How can a protein grip a surface where charged side chains crowd around oily ones? Covering a hydrophobic patch is usually favorable, but stripping water from a neighboring charge is costly unless it finds a partner. A largely helical site on a cyclic nucleotide-binding domain-containing protein from Flavobacteriaceae poses this problem to a nanobody.

The target: MRCEGILYKELGEIGLKQEDFKTIIKGYKKIKIKKGDYLIKSGSIVKGYYILISGFLRSFVLDFDGNEVTTNFMVKNDLILEENSFFMQMPTKENIIAVEDCVLWMKDLDTFNNHFRLYEAYREWGRSHLVRNLFALKERTFSMITDKASERYLALLSSRPEIFQKASLKHIASFLGITDSSLSRIRKEI

The starting nanobody: QVQLVESGGALVQPGGSLRLSCAASGFTVSVFDIRWYRQAPGKEREWVAYISLLGDFTSYEDSVKGRFTISRDDARNTVYLQMNSLKPEDTAVYYCAKSDYDYNSLSYESWGQGTQVTVSS

Co-folded model of the target and the binder:
Amino acid sequence: MRCEGILYKELGEIGLKQEDFKTIIKGYKKIKIKKGDYLIKSGSIVKGYYILISGFLRSFVLDFDGNEVTTNFMVKNDLILEENSFFMQMPTKENIIAVEDCVLWMKDLDTFNNHFRLYEAYREWGRSHLVRNLFALKERTFSMITDKASERYLALLSSRPEIFQKASLKHIASFLGITDSSLSRIRKEI
Amino acid sequence: QVQLVESGGALVQPGGSLRLSCAASGFTVSVFDIRWYRQAPGKEREWVAYISLLGDFTSYEDSVKGRFTISRDDARNTVYLQMNSLKPEDTAVYYCAKSDYDYNSLSYESWGQGTQVTVSS
């Protein structure tokens, strides 16, 4: 699916006019990164947001002991926004790395602000995504406290099955807050 | 189980009015943006209207603007589409759909079976 098709659906079904859609689309640039490359590196200031057109990305932070903890996976058609750094223009703690070759569309902060100011439907699109991401983050936070690891595993498998095809068990386990051995045991039991 | 159930479709004369309902079960509608779509026989499904989760933003496809009004009653877990000044070209099956929390599922919306609206003399 072309990036234009994804954005046409998202923005058009919030009421963006076709002429305004053309202007918004022109504000993106295509970016290609290779497997193993960083899209975003810890300590940098994030200059834009992205839409993943093809490929697979993983985000992670380092814990107190310096170990990687996976914070998210990004698949085709995902919006990729490190909100703290993008809006606050402060160094991010997150790393985002390509697990396979990726093609993305990127919009920088200045272009975002310009389109946000000019187009009501684009503002609503931005608000809708931020609110949904907030709810998703709260749900994830609560599930790490209230749910069993097997329940978190099943929820992930149901909602985003392609992660299990593309990510290592080690990274999936760290995302679920469990060890490799615990994950292997849960997978066999199910 | 997550379900959206559309109702209120009927046969009406041109110039008439109908109110469609989209009742949610298995989830709370107040945390989702809601869209109405319609599909006429032999045509592609088209977007009709949008309401934000707070109800403070609404938008409409050009051909229905000024005639249709989307609203929500979160206490009843229901979204409405008030259709006034109906025309024969409004004849279609009408569907409501919710957004998803997971942004990798841009089109992973729950769709009901729809409700038939027929506008003819």
């Amino acid at each position: 699916m072309r990036c234009e098709g994804i954005l046409y659906k998202e923005l058009g079904e919030i009421g963006l006019k076709q002429e305004d859609f053309k202007t918004i689309i022109k504000g993106y640039k295509k970016i290609k990164i290779k497997k193993g490359d960083y899209l975003i590196k810890s300590g940098s200031i994030v200059k834009g947001y992205y839409i993943l057109i093809s490929g697979f990305l993983r985000s992670f932070v380092l814990d107190f002991d310096g170990n990687e903890v996976t914070t998210n996976f990004m698949v085709k058609n995902d919006l990729i926004l490190e909100e703290n750094s993008f809006f606050m223009q402060m160094p991010t703690k997150e790393n985002i790395i390509a697990v396979e070759d990726c093609v993305l569309w990127m919009k920088d902060l200045d272009t975002f602000n310009n389109h946000f100011r000019l187009y009501e439907a684009y503002r609503e699109w931005g608000r809708s995504h931020l609110v949904r991401n907030l709810f998703a983050l709260k749900e994830r936070t609560f599930s790490m406290i209230t749910d069993k690891a097997s329940e978190r595993y099943l929820a992930l498998l149901s909602s985003r099955p392609e992660i299990f095809q593309k990510a290592s068990l080690k990274h999936i386990a760290s995302f679920l807050g469990i060890t490799d051995s615990s994950l292997s045991r849960i997978r066999k039991e199910i | 189980q997550v379900q959206l159930v559309e109702s209120g479709g009927a046969l009406v004369q041109p110039g008439g009015s109908l109110r469609l309902s989209c009742a949610a079960s298995g989830f709370t509608v107040s945390v989702f943006d809601i869209r109405w779509y319609r599909q006429a026989p032999g045509k592609e499904r088209e977007w009709v209207a949008y309401i934000s989760l707070l109800g403070d933003f609404t938008s409409y496809e050009d051909s229905v603007k000024g005639r249709f009004t989307i609203s929500r009653d979160d206490a009843r877990n229901t979204v409405y589409l008030q259709m006034n000044s109906l025309k024969p070209e409004d004849t279609a099956v009408y569907y409501c759909a919710k957004s998803d929390y997971d942004y990798n599922s841009l089109s992973y919306e729950s769709w009901g079976q729809g409700t038939q609206v027929t506008v003819s003399s």

All structures and outcomes here are computed predictions about the interface, not measurements. Numbering runs sequentially along each chain, not by an antibody scheme.

## Position 99

Is S to K at position 99, in the nanobody's CDR3 loop, worth pursuing? Not for binding, which is predicted to be about unchanged, so the start remains the running best. Like serine, lysine rests against target R132. It adds a salt bridge to target E10 but approaches the target's positive K9, and these effects may cancel.

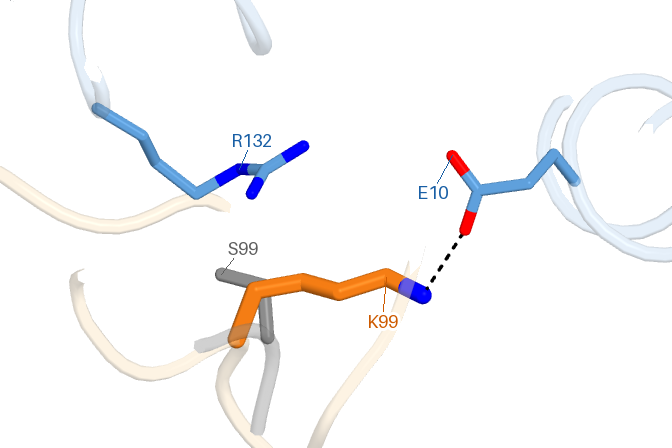
S to K at position 99, with the old side chain gray, the new one orange, and target E10 and R132 blue. Dashes in these pictures mark polar contacts in a single prediction; a bond that most other predictions lack is treated as absent in the text.

## Position 52

Should we expect S to K at position 52, in CDR2, to leave binding intact? No, the prediction is far worse. Serine hydrogen-bonds to target R127, while the mutant cannot be placed reliably on the target. A long, positive side chain may not fit beside that arginine.

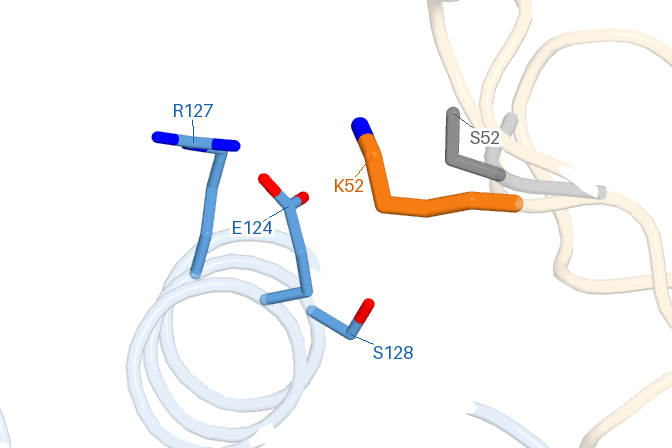
S to K at position 52, near target E124, R127 and S128.

## Position 107

What does S to T at position 107, in CDR3, do to affinity? It leaves predicted affinity about the same, so serine stays. Serine grazes target K9, whereas threonine leans on target I6, apparently too small a gain to matter.

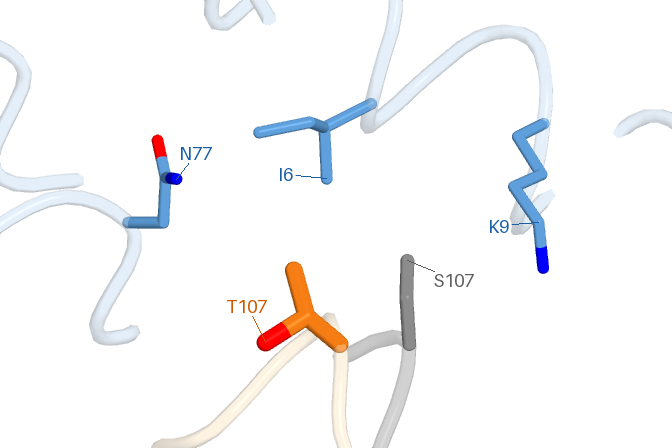
S to T at position 107, near target I6, K9 and N77.

## Positions 57 and 99

Suppose we make F to N at position 57, in CDR2, and S to Q at position 99: is that an upgrade? No, it is a large predicted downgrade. Binder F57 covers target I14, E120 and E124, and binder S99 meets target R132, but the mutant has no dependable binding arrangement. Losing the ring is a plausible cause, though neither mutation is tested alone.

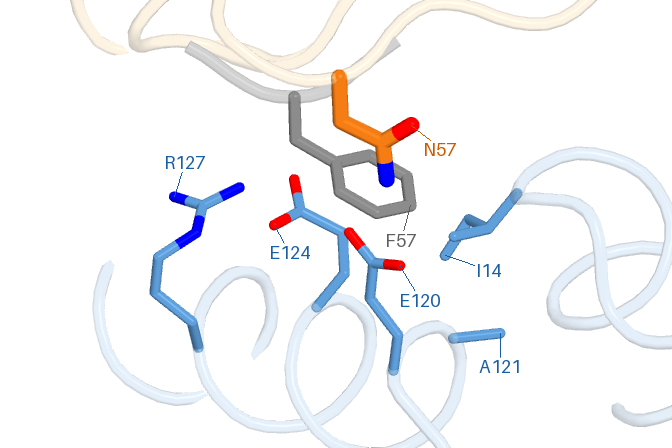
F to N at position 57, near target I14, E120 and E124.

## Positions 54 and 104

Does a mutant with L to F at position 54 and N to G at position 104 gain or lose affinity? It gains predicted affinity and becomes the running best. In CDR2, leucine only brushes target R127, while phenylalanine lies against R127 and V131. In CDR3, asparagine's contact with target D78 gives way to hydrogen bonds from glycine's backbone to target N133 and the L79 backbone. Binder Y103 also gains contacts with target E83 and L137, although binder D62 loses its salt bridge to target K17. Glycine may let the loop settle closer, but either mutation could be responsible.

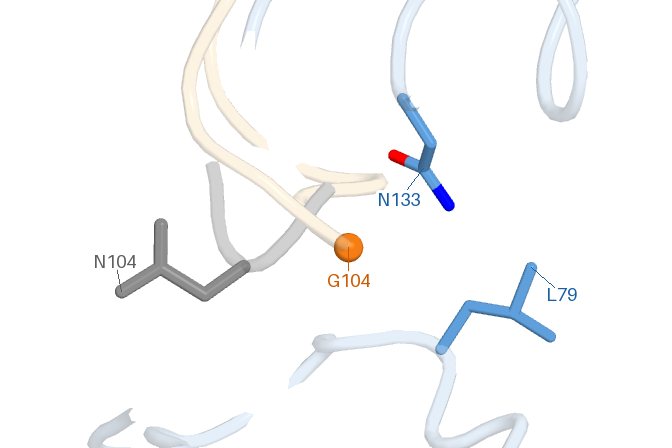
N to G at position 104, near target L79 and N133, with the old binder overlaid on the new pose.

## Position 99 in a new setting

Is S to K at position 99 worth pursuing now? Predicted binding is essentially unchanged, so it is not kept. Lysine again retains the contact with target R132 and pairs with E10 close to K9. Binder Y101 picks up target A136, while binder Y103 lets go of target A136 and L137.

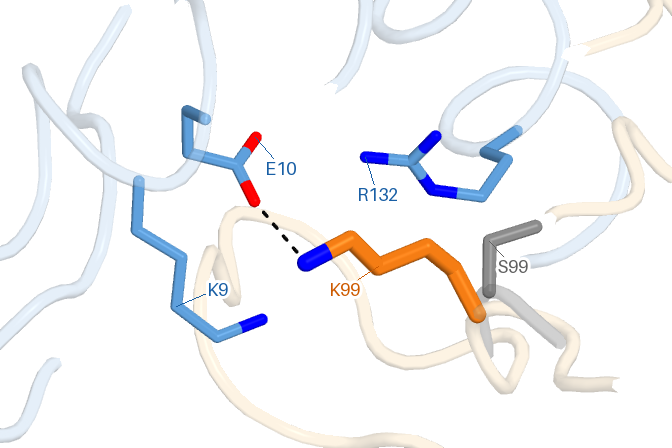
S to K at position 99, near target K9, E10 and R132.

## Methionine at position 50

Should we expect Y to M at position 50, in CDR2, to change binding? Yes, and the predicted change is much for the worse. Tyrosine touches target I14 and E124 and hydrogen-bonds to the latter, whereas methionine keeps only I14. The hydrogen bond from binder S52 to target R127 also disappears. A flexible chain may be a poor substitute for a broad ring.

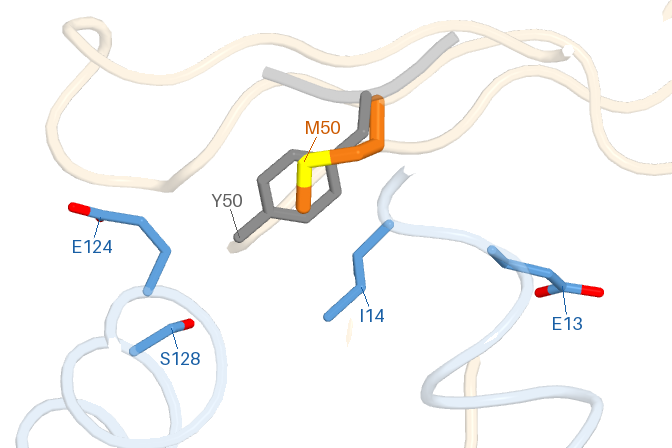
Y to M at position 50, near target I14 and E124.

## Tryptophan at position 50

What does Y to W at position 50 do to affinity? It raises predicted affinity, giving a new running best. Tryptophan keeps target I14 and E124 and extends to W125, while binder D33 gains a salt bridge to target R132. As with methionine, the hydrogen bonds to target E124 and R127 are lost, which suggests that aromatic coverage matters more than those bonds.

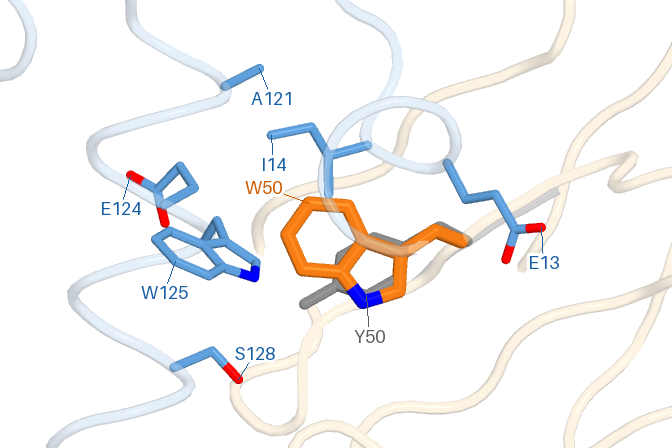
Y to W at position 50, near target I14, E124 and W125.

## Positions 50, 56 and 57

Would W to Y at position 50, D to R at position 56 and F to Y at position 57 together be an upgrade? No, they are a steep predicted downgrade. The mutations replace the rings that meet target W125 and A121 and put a positive charge where aspartate pairs with target R127. Repulsion is plausible, but without a trustworthy model of the complex the cause stays open.

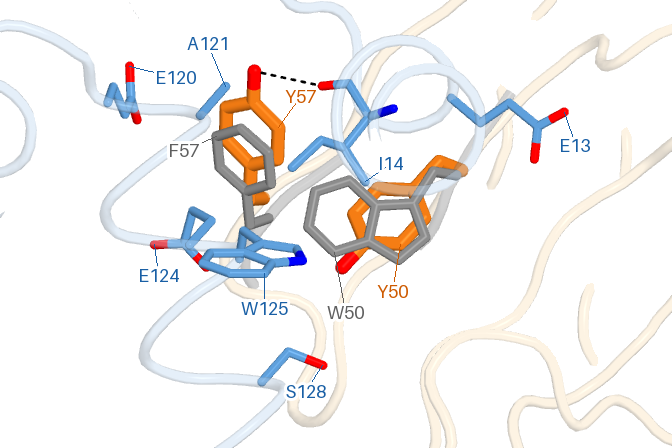
W to Y at position 50 and F to Y at position 57, near target I14, A121, E124 and W125.

## Positions 99, 101 and 103

Is affinity gained or lost with S to K at position 99, Y to Q at position 101 and Y to F at position 103? Neither; predicted affinity is roughly conserved, and the running best stands. Lysine adds its bridge to target E10, while glutamine gives up most of tyrosine's contact with target F135, A136 and E139. Phenylalanine keeps the packing at 103 but cannot hydrogen-bond to target E83. Gains may offset losses.

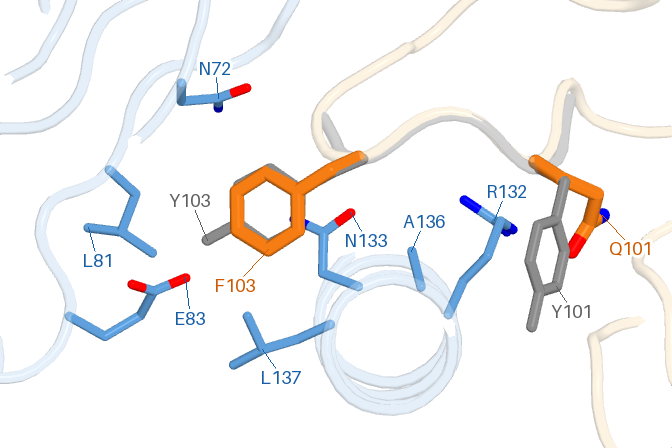
Y to Q at position 101 and Y to F at position 103, near target E83, N133, A136 and L137.

## Positions 52, 99 and 102

Is a mutant with S to A at position 52, S to K at position 99 and D to T at position 102 worth pursuing? Yes, it is predicted to bind better, and all three mutations carry forward. Alanine skims target E124, R127 and S128, where serine has no lasting contact by now. Lysine trades target R132 for E10, and threonine hydrogen-bonds to R132 in place of aspartate's links to target S159 and R160.

Binder V31 and F32 also engage target R132 as binder D33 releases it. This suggests a rearrangement around that arginine, for which no single mutation can take credit.

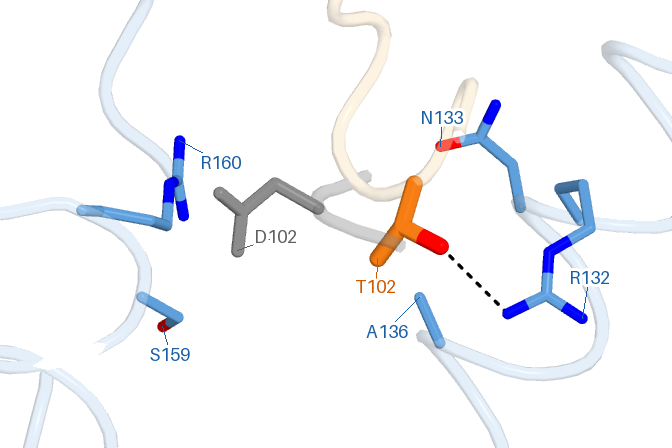
D to T at position 102, near target R132, S159 and R160.

## Positions 101 and 104

Should we expect Y to F at position 101 and G to L at position 104 to leave binding intact? No, predicted binding worsens. Binder Y101 now hydrogen-bonds to target E10, which phenylalanine cannot do. Leucine keeps the backbone bond to target L79 but loses the one to N133. Binder V31, D100 and T102 lose their polar links to target R132, so the loop may be displaced.

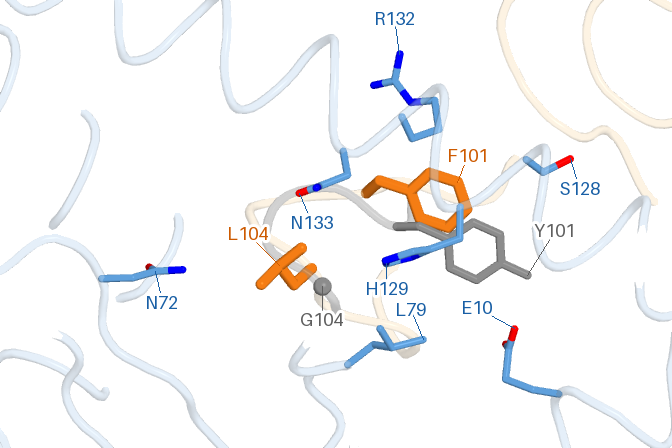
Y to F at position 101 and G to L at position 104, near target E10, L79, R132 and N133.

## Position 59

What does S to Y at position 59, in CDR2, do to affinity? It lowers predicted affinity. Serine hydrogen-bonds to the backbone of target I14, while tyrosine bonds to target E120 and lies along A121 and E124. Yet binder W50 loses target W125, and binder F57 loses target A121, so the added ring probably crowds its neighbors.

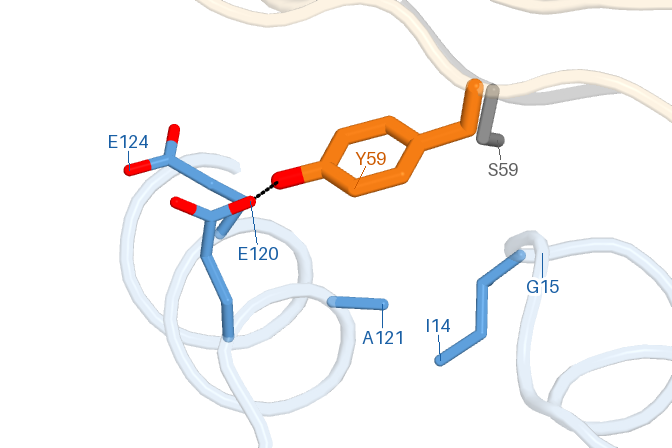
S to Y at position 59, near target I14, E120, A121 and E124.

## Positions 100, 103 and 104

Suppose we make D to Q at position 100, Y to T at position 103 and G to R at position 104: is that an upgrade? No, it is a predicted downgrade. Glutamine forfeits the salt bridge to target R132, and threonine keeps target R160 but loses A136 and N133. Arginine touches target N133 without glycine's backbone bonds. Any of these losses could contribute.

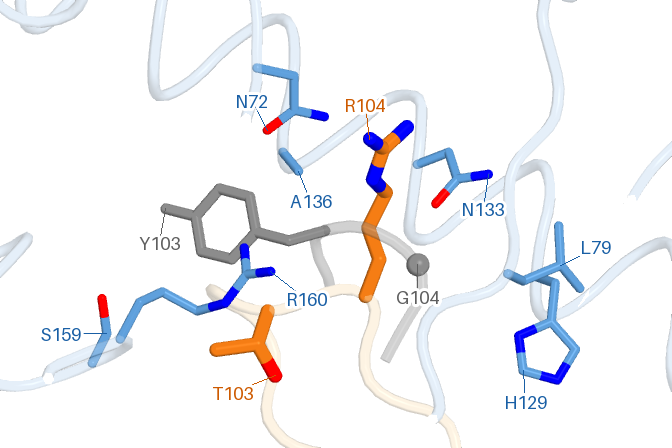
Y to T at position 103 and G to R at position 104, near target L79, N133, A136 and R160.

## Position 54

Does F to Y at position 54 gain or lose affinity? Neither; predicted affinity holds about level, and phenylalanine stays. Packing against target V131 and F135 gives way to a backbone hydrogen bond to target R127, seemingly an even trade.

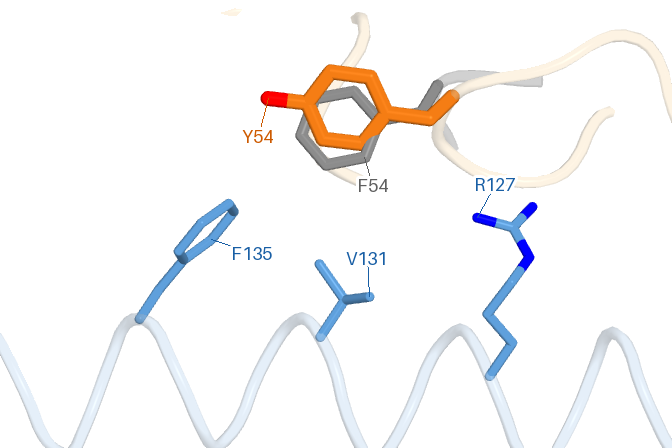
F to Y at position 54, near target R127, V131 and F135.

## What the predictions favor

The best design overall: QVQLVESGGALVQPGGSLRLSCAASGFTVSVFDIRWYRQAPGKEREWVAWIALFGDFTSYEDSVKGRFTISRDDARNTVYLQMNSLKPEDTAVYYCAKKDYTYGSLSYESWGQGTQVTVSS

It carries W50, A52, F54, K99, T102 and G104, has a confidently modelled interface, and is predicted to bind far better than the start.

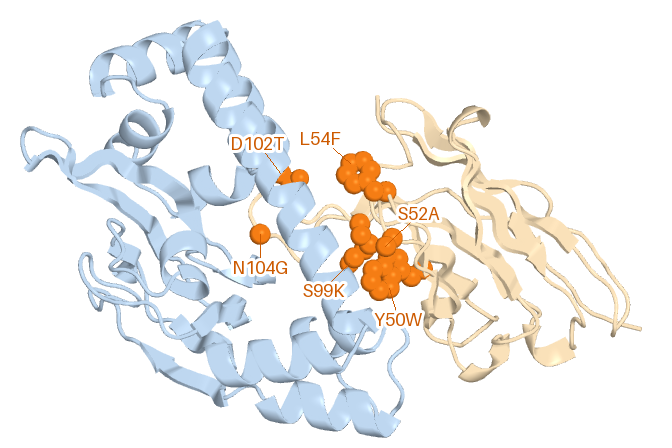
The final complex, with the target pale blue, the binder pale orange and the mutated side chains as orange spheres.

In CDR2, the predictions favor aromatic rings against the target's helical face: tryptophan at 50, the clearest single gain, and phenylalanine at 57 and 54, with tyrosine tolerated at 54. Small residues suit 52 and 59. Framework Y37 and W47 hold the target loop around E13, though they go untested.

In CDR3, the predictions favor polar partners: binder D100 and T102 for target R132, and binder K99 and Y101 for target E10. Binder Y103 and L106 supply packing, and G104 offers its backbone to target L79 and N133. These preferences rest mostly on contacts and combined mutations, and lysine at 99 alone makes little difference. The predictions argue against methionine at 50, lysine at 52 and tyrosine at 59, and, less certainly, against losing the ring at 57, reversing the charge at 56 or adding bulk at 104.